Mutating an antibody Fv against a mycothiol-dependent maleylpyruvate isomerase domain

The target is a mycothiol-dependent maleylpyruvate isomerase metal-binding domain-containing protein from Actinomycetes.

Target sequence: MTGTSHPLDLLTRAAEVMSASLHGAAQVMPTRPTPCTEWDLGTLVHHVSDSVAALTELISGATPCPGPKGDCTQVQFEIRRLLQAVSRSPCDRPDIGLTALTGAFELTVHAWDVNESTGRRAPLPADLVSTLLTFAPVVLGNVEREGLFDSSYPPSSDQCTDTDRLLAMFGRKGEIVR

Starting Fv, numbered sequentially along each chain: VH: EVQLEQSGAELMKPGASVKISCKATGYTFTKYEMEWIKQRPGHSLEWIGEINPEDGDTYYNEKVKGKVTFTADASSNTAYMQLSSLTSEDSAVYYCAREGRGDYYWGQGTTLTVSS VL: DIELTQSPATLSVTPGDSVSLSCRASQSVLQFLHWYQQKSHESPRLLIKYFPYRDSGIPSRFSGSGSGTDFTLSINSVETEDFGVYFCQQTLSRPYTFGGGTKLDIK

Computed backbone of the complex, before any changes:
């Protein structure tokens, strides 16, 4: 791995950031808009639940738990399951590195979406964002075609923050491909 | 409706072994870990470990290493905890519990008394 | 192991008073903290799950504030049915651990 962090460590950190963002989501109406223009907050939380469950299955091989569509407490349960799957994961599965990186990007950007919707607008951890950006060429080259990312616009200014750059990769000018 | 029904109270002698059961209904038994918790009279709750009924994987609190063994029988939807080499320190109420998606269910408890 | 420290150990109040119970973790437990009420000879009853969400059927007079390492359970206008012992539990990291409890007594 290049840089200072293993992909599973990045996924762990991203899941923790999402867990913190969901704390605020319980305080507001699920009908609030999000930066994902086609999704209200409730729909975004449901999508996060599905994404976390899928990541857990891919990393551990475990079958997803059946149950009703997620609210914030169900997503918190799913996040704990993901964290446990990551901690148990054998280091000799080279295919989970890319899955973990893709998940880390997705959960980090969606944590920002949740914070924007709830009005919390807490900054993403700078060290997480900077580290994720060092892996951007790997992720863009391998998963761009799978619909996990919108078209992105490179930042046009040298004064752009790393968070601005990360969000631009996901087309955070209000559009997500269906 | 999720229900966890535990076996009845046990009166045992030091040195013996006992097996406490927890029968689960109202959910897919193999999809959730079953947890065990101990509470001695006048004390707080102590988490003693869990079993994954799907693959039999277990985790034991270090404090109970060698004292307890968890098993699960998917055909009867029943989890078991066996305690061995009983001492008076094992006298407690034992609960089974299952954390689910947004829920956390507890059995009614099984009182174990170990007396000489 | 993550240690949970509850304070005060005992709290004596009159029905109608508002109270706050503290749970402090030795390290961050994120949102994976739960609160229980236990009455004599009963199983613990879940009040707050994945802090600060109330469990189904729990009255709105129960609420939680805090995160990470410092958690507070508040009961606005205590009712006679609220007396008992309150425990916090973390489920971030195994072994999962409980606090020592806070006994809420009638004054």
């Amino acid at each position: 791995m290049t840089g200072t962090s293993h992909p599973l460590d990045l996924l762990t950190r991203a899941a923790e950031v999402m867990s913190a963002s969901l704390h605020g989501a319980a305080q507001v109406m699920p009908t609030r808009p999000t930066p994902c223009t086609e999704w209200d907050l409730g729909t975004l939380v449901h999508h996060v639940s599905d994404s976390v469950a899928a990541l857990t299955e891919l990393i551990s091989g475990a079958t997803p738990c059946p149950g009703p569509k997620g609210d914030c407490t169900q997503v918190q349960f799913e996040i704990r399951r993901l964290l446990q799957a990551v901690s148990r994961s054998p280091c000799d599965r080279p295919d989970i590195g890319l899955t973990a990186l893709t998940g880390a990007f997705e959960l980090t950007v969606h944590a920002w979406d949740v914070n924007e919707s709830t009005g919390r607008r807490a900054p993403l951890p700078a060290d997480l964002v900077s580290t994720l950006l060092t892996f951007a060429p790997v992720v863009l080259g391998n998963v761009e075609r799978e619909g996990l990312f919108d078209s992105s616009y490179p930042p046009s200014s040298d004064q752009c923050t790393d968070t601005d750059r990360l969000l631009a990769m996901f087309g955070r000018k209000g559009e997500i491909v269906r | 409706e999720v229900q966890l029904e535990q076996s009845g109270a046990e009166l045992m002698k030091p040195g013996a072994s006992v097996k406490i059961s927890c029968k689960a209904t109202g959910y897919t038994f193999t999809k959730y870990e079953m947890e065990w918790i101990k509470q001695r009279p006048g004390h707080s709750l102590e988490w003693i470990g869990e079993i994954n009924p799907e693959d039999g994987d277990t985790y034991y609190n270090e404090k109970v290493k060698g004292k307890v063994t968890f098993t699960a029988d998917a055909s009867s939807n029943t989890a078991y905890m066996q305690l061995s080499s009983l001492t008076s320190e094992d006298s407690a109420v034992y609960y089974c519990a299952r954390e689910g998606r947004g829920d956390y269910y507890w059995g009614q408890g099984t009182t174990l008394t170990v007396s000489s | 192991d993550i240690e949970l420290t509850q304070s005060p150990a005992t709290l004596s109040v009159t029905p109608g008073d508002s109270v706050s119970l503290s749970c402090r973790a030795s390290q961050s437990v994120l949102q994976f903290l739960h609160w229980y009420q236990q009455k004599s000879h009963e199983s613990p009853r879940l009040l707050i799950k994945y802090f600060p969400y109330r469990d189904s059927g729990i009255p709105s007079r129960f609420s939680g504030s805090g995160s990470g390492t410092d958690f507070t359970l508040s009961i606005n206008s205590v009712e006679t049915e609220d007396f008992g012992v309150y425990f916090c539990q973390q489920t971030l990291s195994r072994p999962y651990t409980f606090g020592g409890g806070t006994k809420l007594d009638i004054k």

Every structure here, and every gain, loss or tie, is estimated by computation rather than measured.

1. What does VL Y53R/Y96S do to the starting design? Predicted binding is greatly reduced. VL Y53 hydrogen-bonds to the backbone of target L22 and rests against A26, C72 and T73, while VL Y96 hydrogen-bonds to target Q84. The variant cannot be placed reliably on the target, so its contacts are unknown. Losing either tyrosine could be responsible.

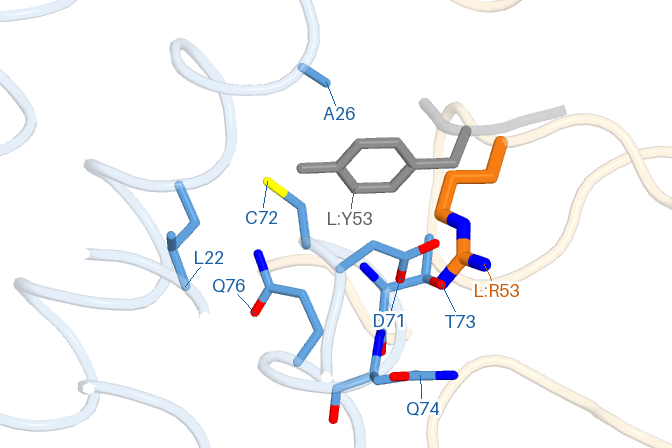
VL Y53R overlaid on the parent's pose near target L22, A26, C72 and T73, with the old side chain gray, the new one orange and the target's residues blue. Here and below, any dashes link polar atoms that lie close in one sampled model; the text goes by what most predictions agree on, which may be fewer bonds.

2. How does VH K31F with VL F51R fare? It underperforms badly in silico. In the parent, VH K31 lies against target P66 and VL F51 grazes target H23. The model finds no dependable arrangement for the variant, and these modest contacts do not explain the drop.

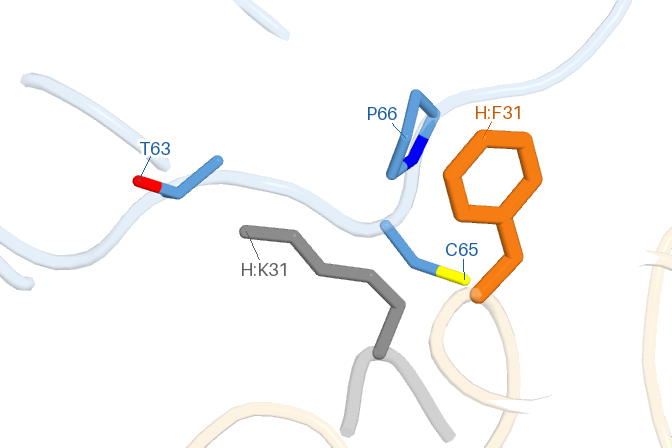
VH K31F beside target T63, C65 and P66.

3. What follows from VH G102H with VL L30Y? The predicted effect is strongly negative, and the binding geometry becomes uncertain. VH G102 skims target T73, Q74 and F77, and VL L30 leans on target E16. Both replacements add a ring close to the target, so crowding at either site is plausible.

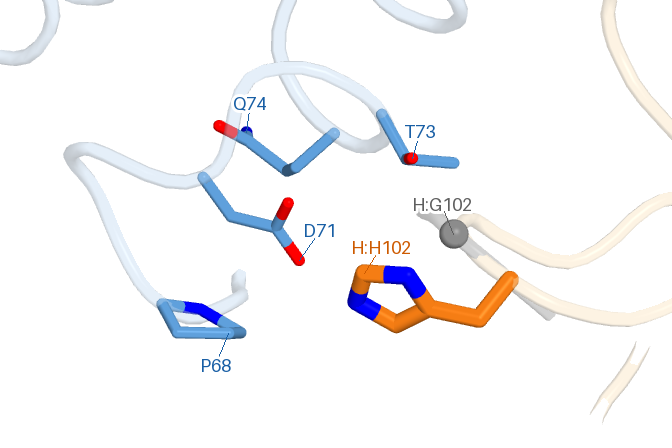
VH G102H near target P68, D71, T73 and Q74.

4. How does VH D57H/R101Y compare with the parent? It is far inferior by the score. VH D57 only brushes target R88, but VH R101 touches target C65, Q74 and F77, hydrogen-bonds to the P68 backbone and forms a salt bridge with E78. Tyrosine keeps bulk without that charge, which may matter, though the variant's placement is too uncertain to tell.

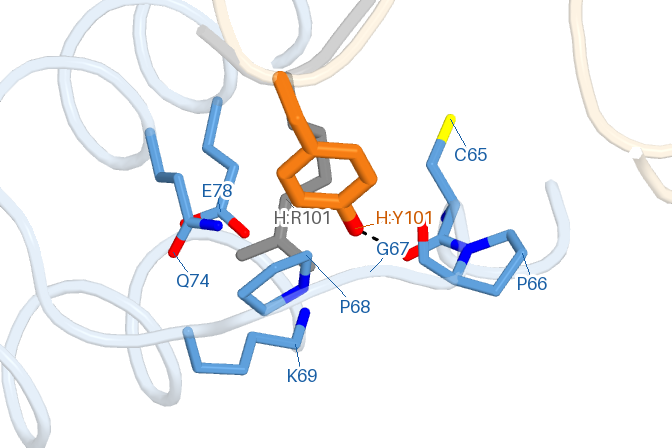
VH R101Y among target C65, P68, Q74 and E78.

5. What about VH K31D/E33L/R101G? This design is expected to be a stronger binder and becomes the parent. VH D31 keeps the contact with target P66, while VH L33 has no consistent partner where glutamate grazed target R81. Glycine gives up the arginine's contacts, but the backbones of VH G101 and G102 now hydrogen-bond to target Q74. Removing the side chain may let the loop settle closer, although no single mutation can take the credit.

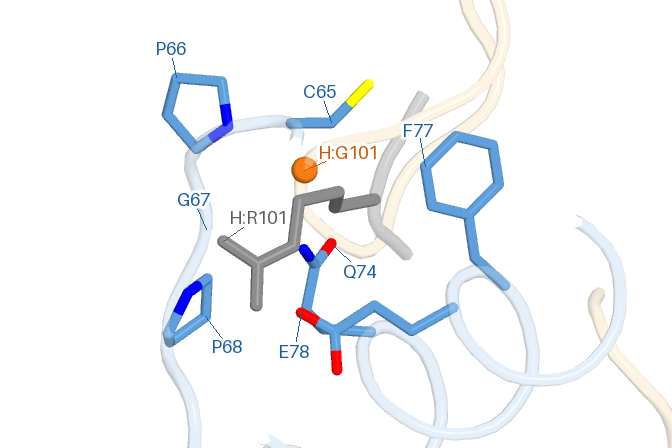
VH R101G near target C65, P68, Q74, F77 and E78.

6. What happens with VH G101H and VL Q31L? Predicted binding falls steeply, with no well-defined complex. Histidine returns bulk to the spot where the VH backbone meets target Q74. Leucine cannot make the hydrogen bond from VL Q31 to target H23. Either could be costly.

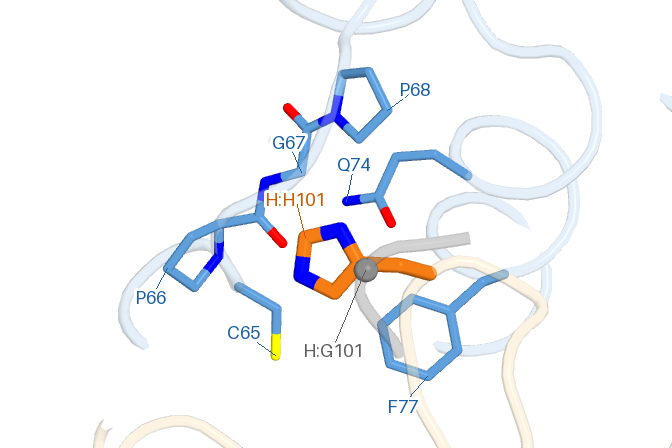
VH G101H overlaid on the parent's pose near target P66, P68, Q74 and F77.

7. What is the effect of VL L30G alone? The variant is expected to be a much weaker binder, and its orientation is unresolved. Glycine removes the side chain that lies against target E16 and makes the backbone more flexible. Leucine may therefore both supply a contact and steady CDR-L1.

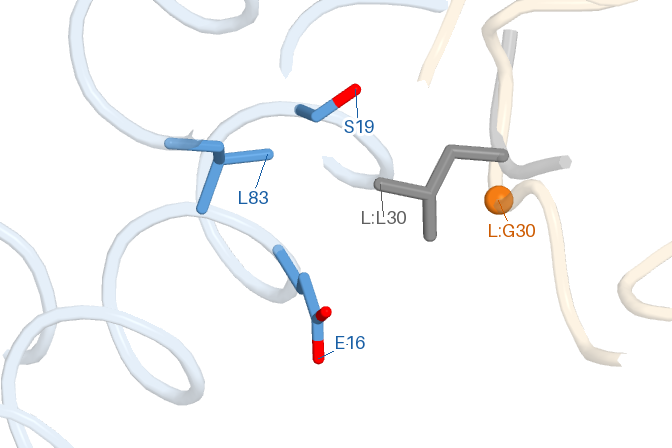
VL L30G beside target E16, S19 and L83.

8. And VL F32A? It underperforms by a wide margin in silico, with no trustworthy docking. The ring of VL F32 sits against Q76, I79 and R80 on a target helix. Alanine's methyl group probably leaves most of that surface uncovered.

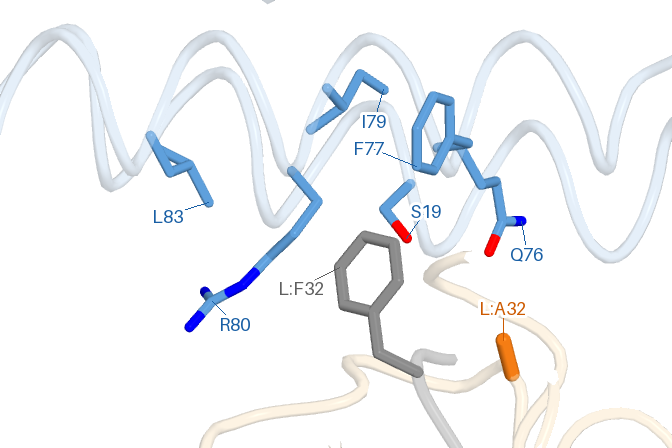
VL F32A facing target Q76, I79, R80 and L83.

9. Where does VH D57Q with VL F32V/T91I land? It is far inferior by the score, and its contacts cannot be assigned. Glutamine cannot keep the salt bridge that VH D57 makes with target R88 in this parent. Valine shrinks VL 32, and isoleucine removes the VL T91 hydroxyl that hydrogen-bonds to target R80. Losing the ring might suffice, given round 8.

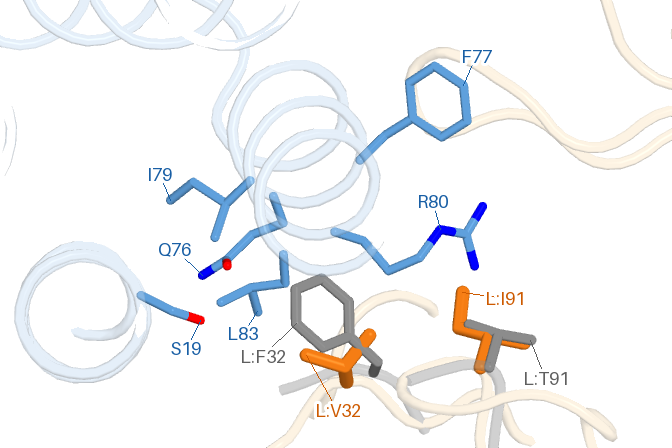
VL F32V/T91I overlaid on the parent's pose near target Q76, I79 and R80.

10. What comes of VH Y32K/E99W with VL Q31S? The predicted effect is heavily negative, leaving no reliable structure. VH Y32 covers target C65 and P66 and hydrogen-bonds to the P66 backbone. VH E99 touches target F77 and pairs with R80, a salt bridge tryptophan cannot form. Serine at VL 31 may also be too short to reach target H23.

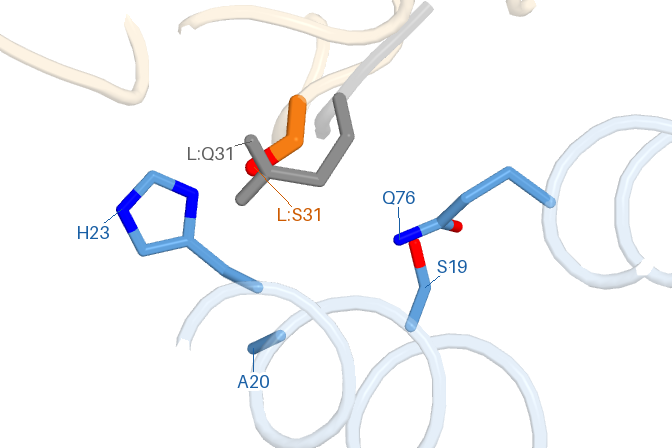
VL Q31S overlaid on the parent's pose near target S19, H23 and Q76.

11. How does VL L92R perform? Predicted binding is sharply reduced, and the Fv has no settled position. Leucine makes only glancing contact with target R80, L83 and Q84. Arginine may be repelled by R80 or simply be too long for the site.

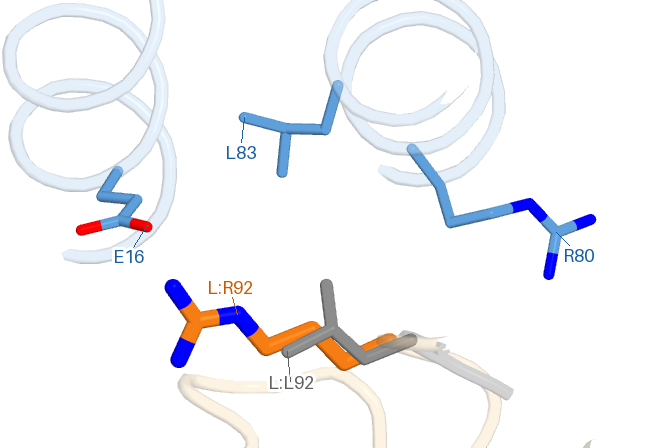
VL L92R overlaid on the parent's pose near target E16, R80 and L83.

12. What do VH G100S and VL L30A produce? The result is expected to be a far weaker binder, of uncertain geometry. Serine adds a side chain where VH G100 skirts target Q74 and F77. Alanine trims the leucine that meets target E16, so the drop could echo round 7, whatever serine contributes.

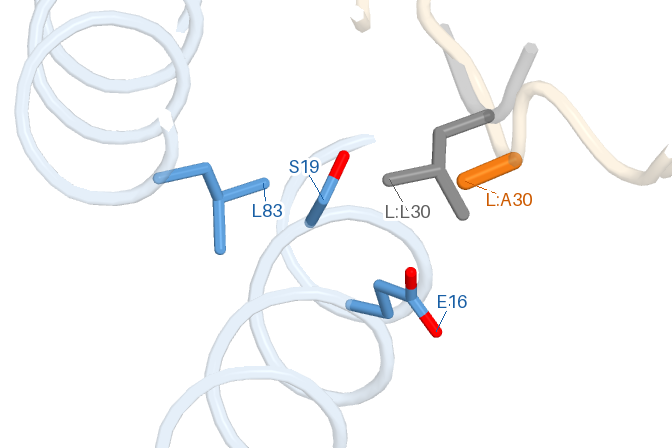
VL L30A beside target E16, S19 and L83.

13. What about VH E99F with VL Y50D/R94D? It strongly underperforms in silico and yields no credible complex. Aspartate at VL 94 replaces a positive charge near target R88, which should suit that site. However, phenylalanine forfeits the VH E99 salt bridge to target R80, and VL Y50D removes a ring spanning target T73, Q76 and F77. Those losses could mask any benefit.

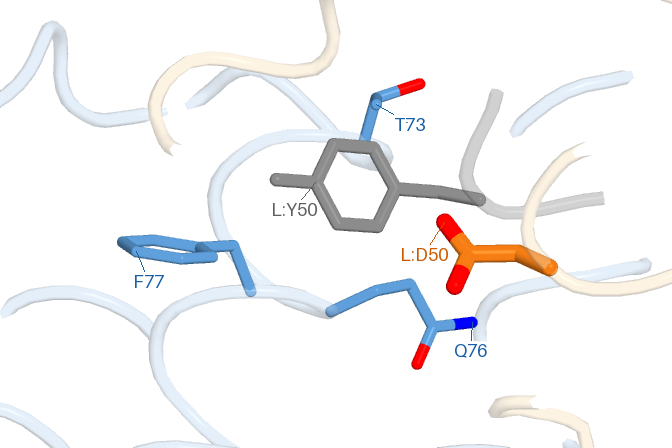
VL Y50D facing target T73, Q76 and F77.

14. What does VL F51A do? Predicted binding is improved, and this becomes the parent. Phenylalanine lies against target H23 in the previous parent, whereas alanine only grazes it, and the VH D57 salt bridge to target R88 also disappears. The contacts do not explain the gain. A small residue may let its neighbors fit better, consistent with the poor variant carrying arginine here in round 2.

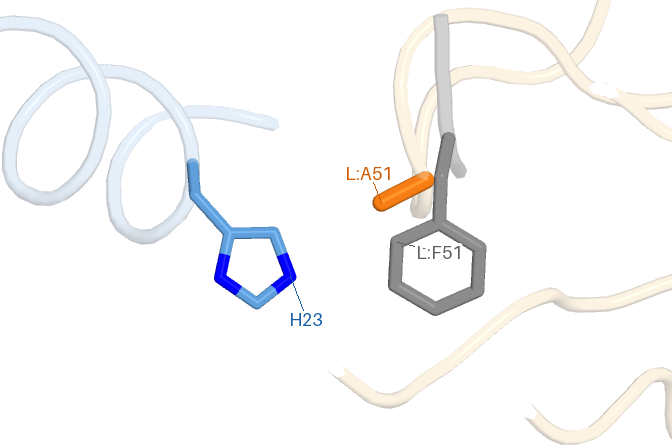
VL F51A beside target H23.

15. How does VL Y53F/L92I/Y96F compare? The predicted effect is severely negative, and the model cannot settle on a binding mode. Both rings remain, but without the hydroxyls for hydrogen bonds to the target L22 backbone and Q84. Isoleucine also branches next to the VL 92 backbone, which hydrogen-bonds to target Q84 in this parent. Together with round 1, this suggests that at least one hydroxyl matters, without proving it.

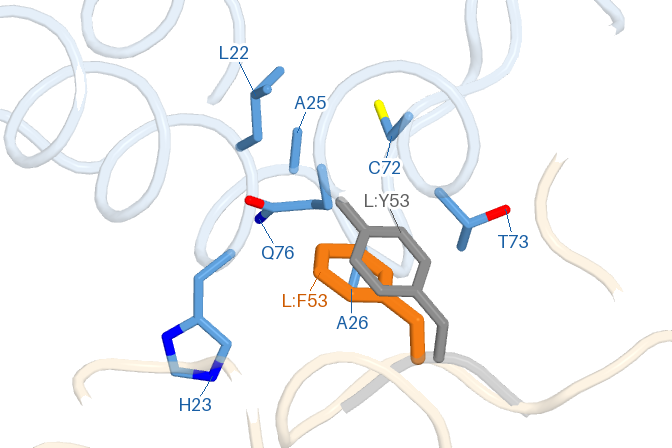
VL Y53F overlaid on the parent's pose near target L22, A26, C72 and T73.

16. What happens with VH Y104V and VL R94F? The variant is superior by the score and is carried forward. Neither residue at VH 104 consistently touches the target. VL F94 rests against target Q84, replacing an arginine that was probably repelled by R88. VH L33 gains contact with target R81, VH E50 forms a salt bridge with R81, and VH E54 hydrogen-bonds to the target T63 backbone. Meanwhile, VH G102 loses a backbone hydrogen bond to target T73, and VL Q31 loses its packing against target S19 and its hydrogen bond to H23. VL R94F is the likelier contributor, but it is not tested alone.

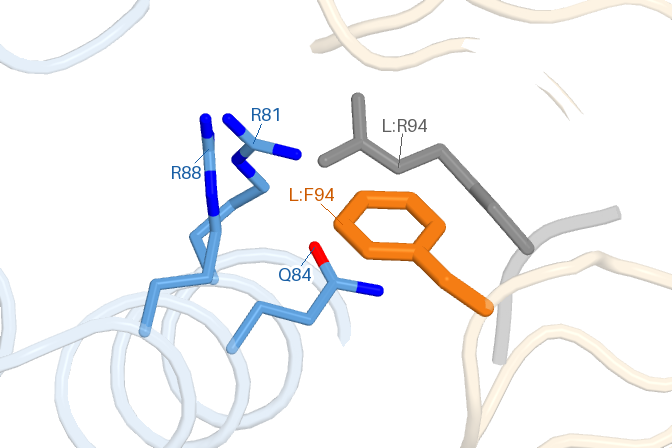
VL R94F near target R81, Q84 and R88.

The best design combines VH K31D/E33L/R101G/Y104V with VL F51A/R94F. It is expected to be a much stronger binder than the starting Fv, and its interface is modelled with confidence.

Final sequence: VH: EVQLEQSGAELMKPGASVKISCKATGYTFTDYLMEWIKQRPGHSLEWIGEINPEDGDTYYNEKVKGKVTFTADASSNTAYMQLSSLTSEDSAVYYCAREGGGDVYWGQGTTLTVSS VL: DIELTQSPATLSVTPGDSVSLSCRASQSVLQFLHWYQQKSHESPRLLIKYAPYRDSGIPSRFSGSGSGTDFTLSINSVETEDFGVYFCQQTLSFPYTFGGGTKLDIK

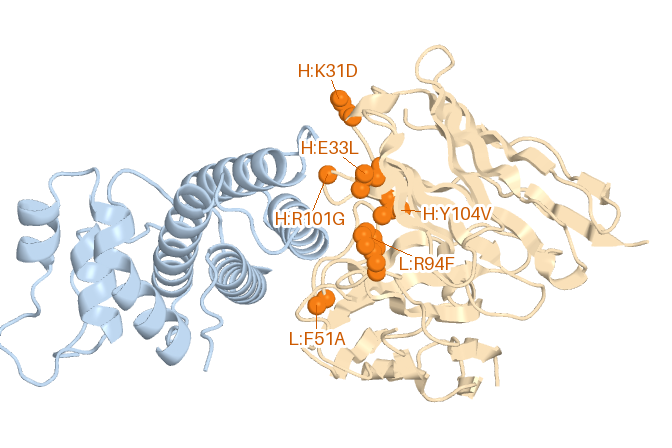
The final complex, with the target pale blue, the binder pale orange and side chains that differ from the start as orange spheres.

What does this target want from a binder? The predictions favor aromatic side chains along its helices: VL F32 against target Q76, R80 and L83, VL Y50 against T73, Q76 and F77, and VL F94 against Q84. They also favor leucine at VL 30 beside target E16. Single mutations directly support keeping VL L30, F32 and L92.

The favored design answers the target's arginines with acids, pairing VH E99 with R80, VH E50 with R81 and VH D57 with R88. Hydroxyl-bearing residues add hydrogen bonds: VH Y32 to target P66, VL Y53 to L22, VL T91 to R80 and VL Y96 to Q84. Evidence for these comes from modelled contacts and combined mutations, so it is less direct.

The predictions favor a small residue at VL 51 and, more tentatively, glycines at VH 100 to 102. They argue against shrinking VL 30 or 32, adding bulk to that glycine stretch, or placing positive charge near target R80 and R88.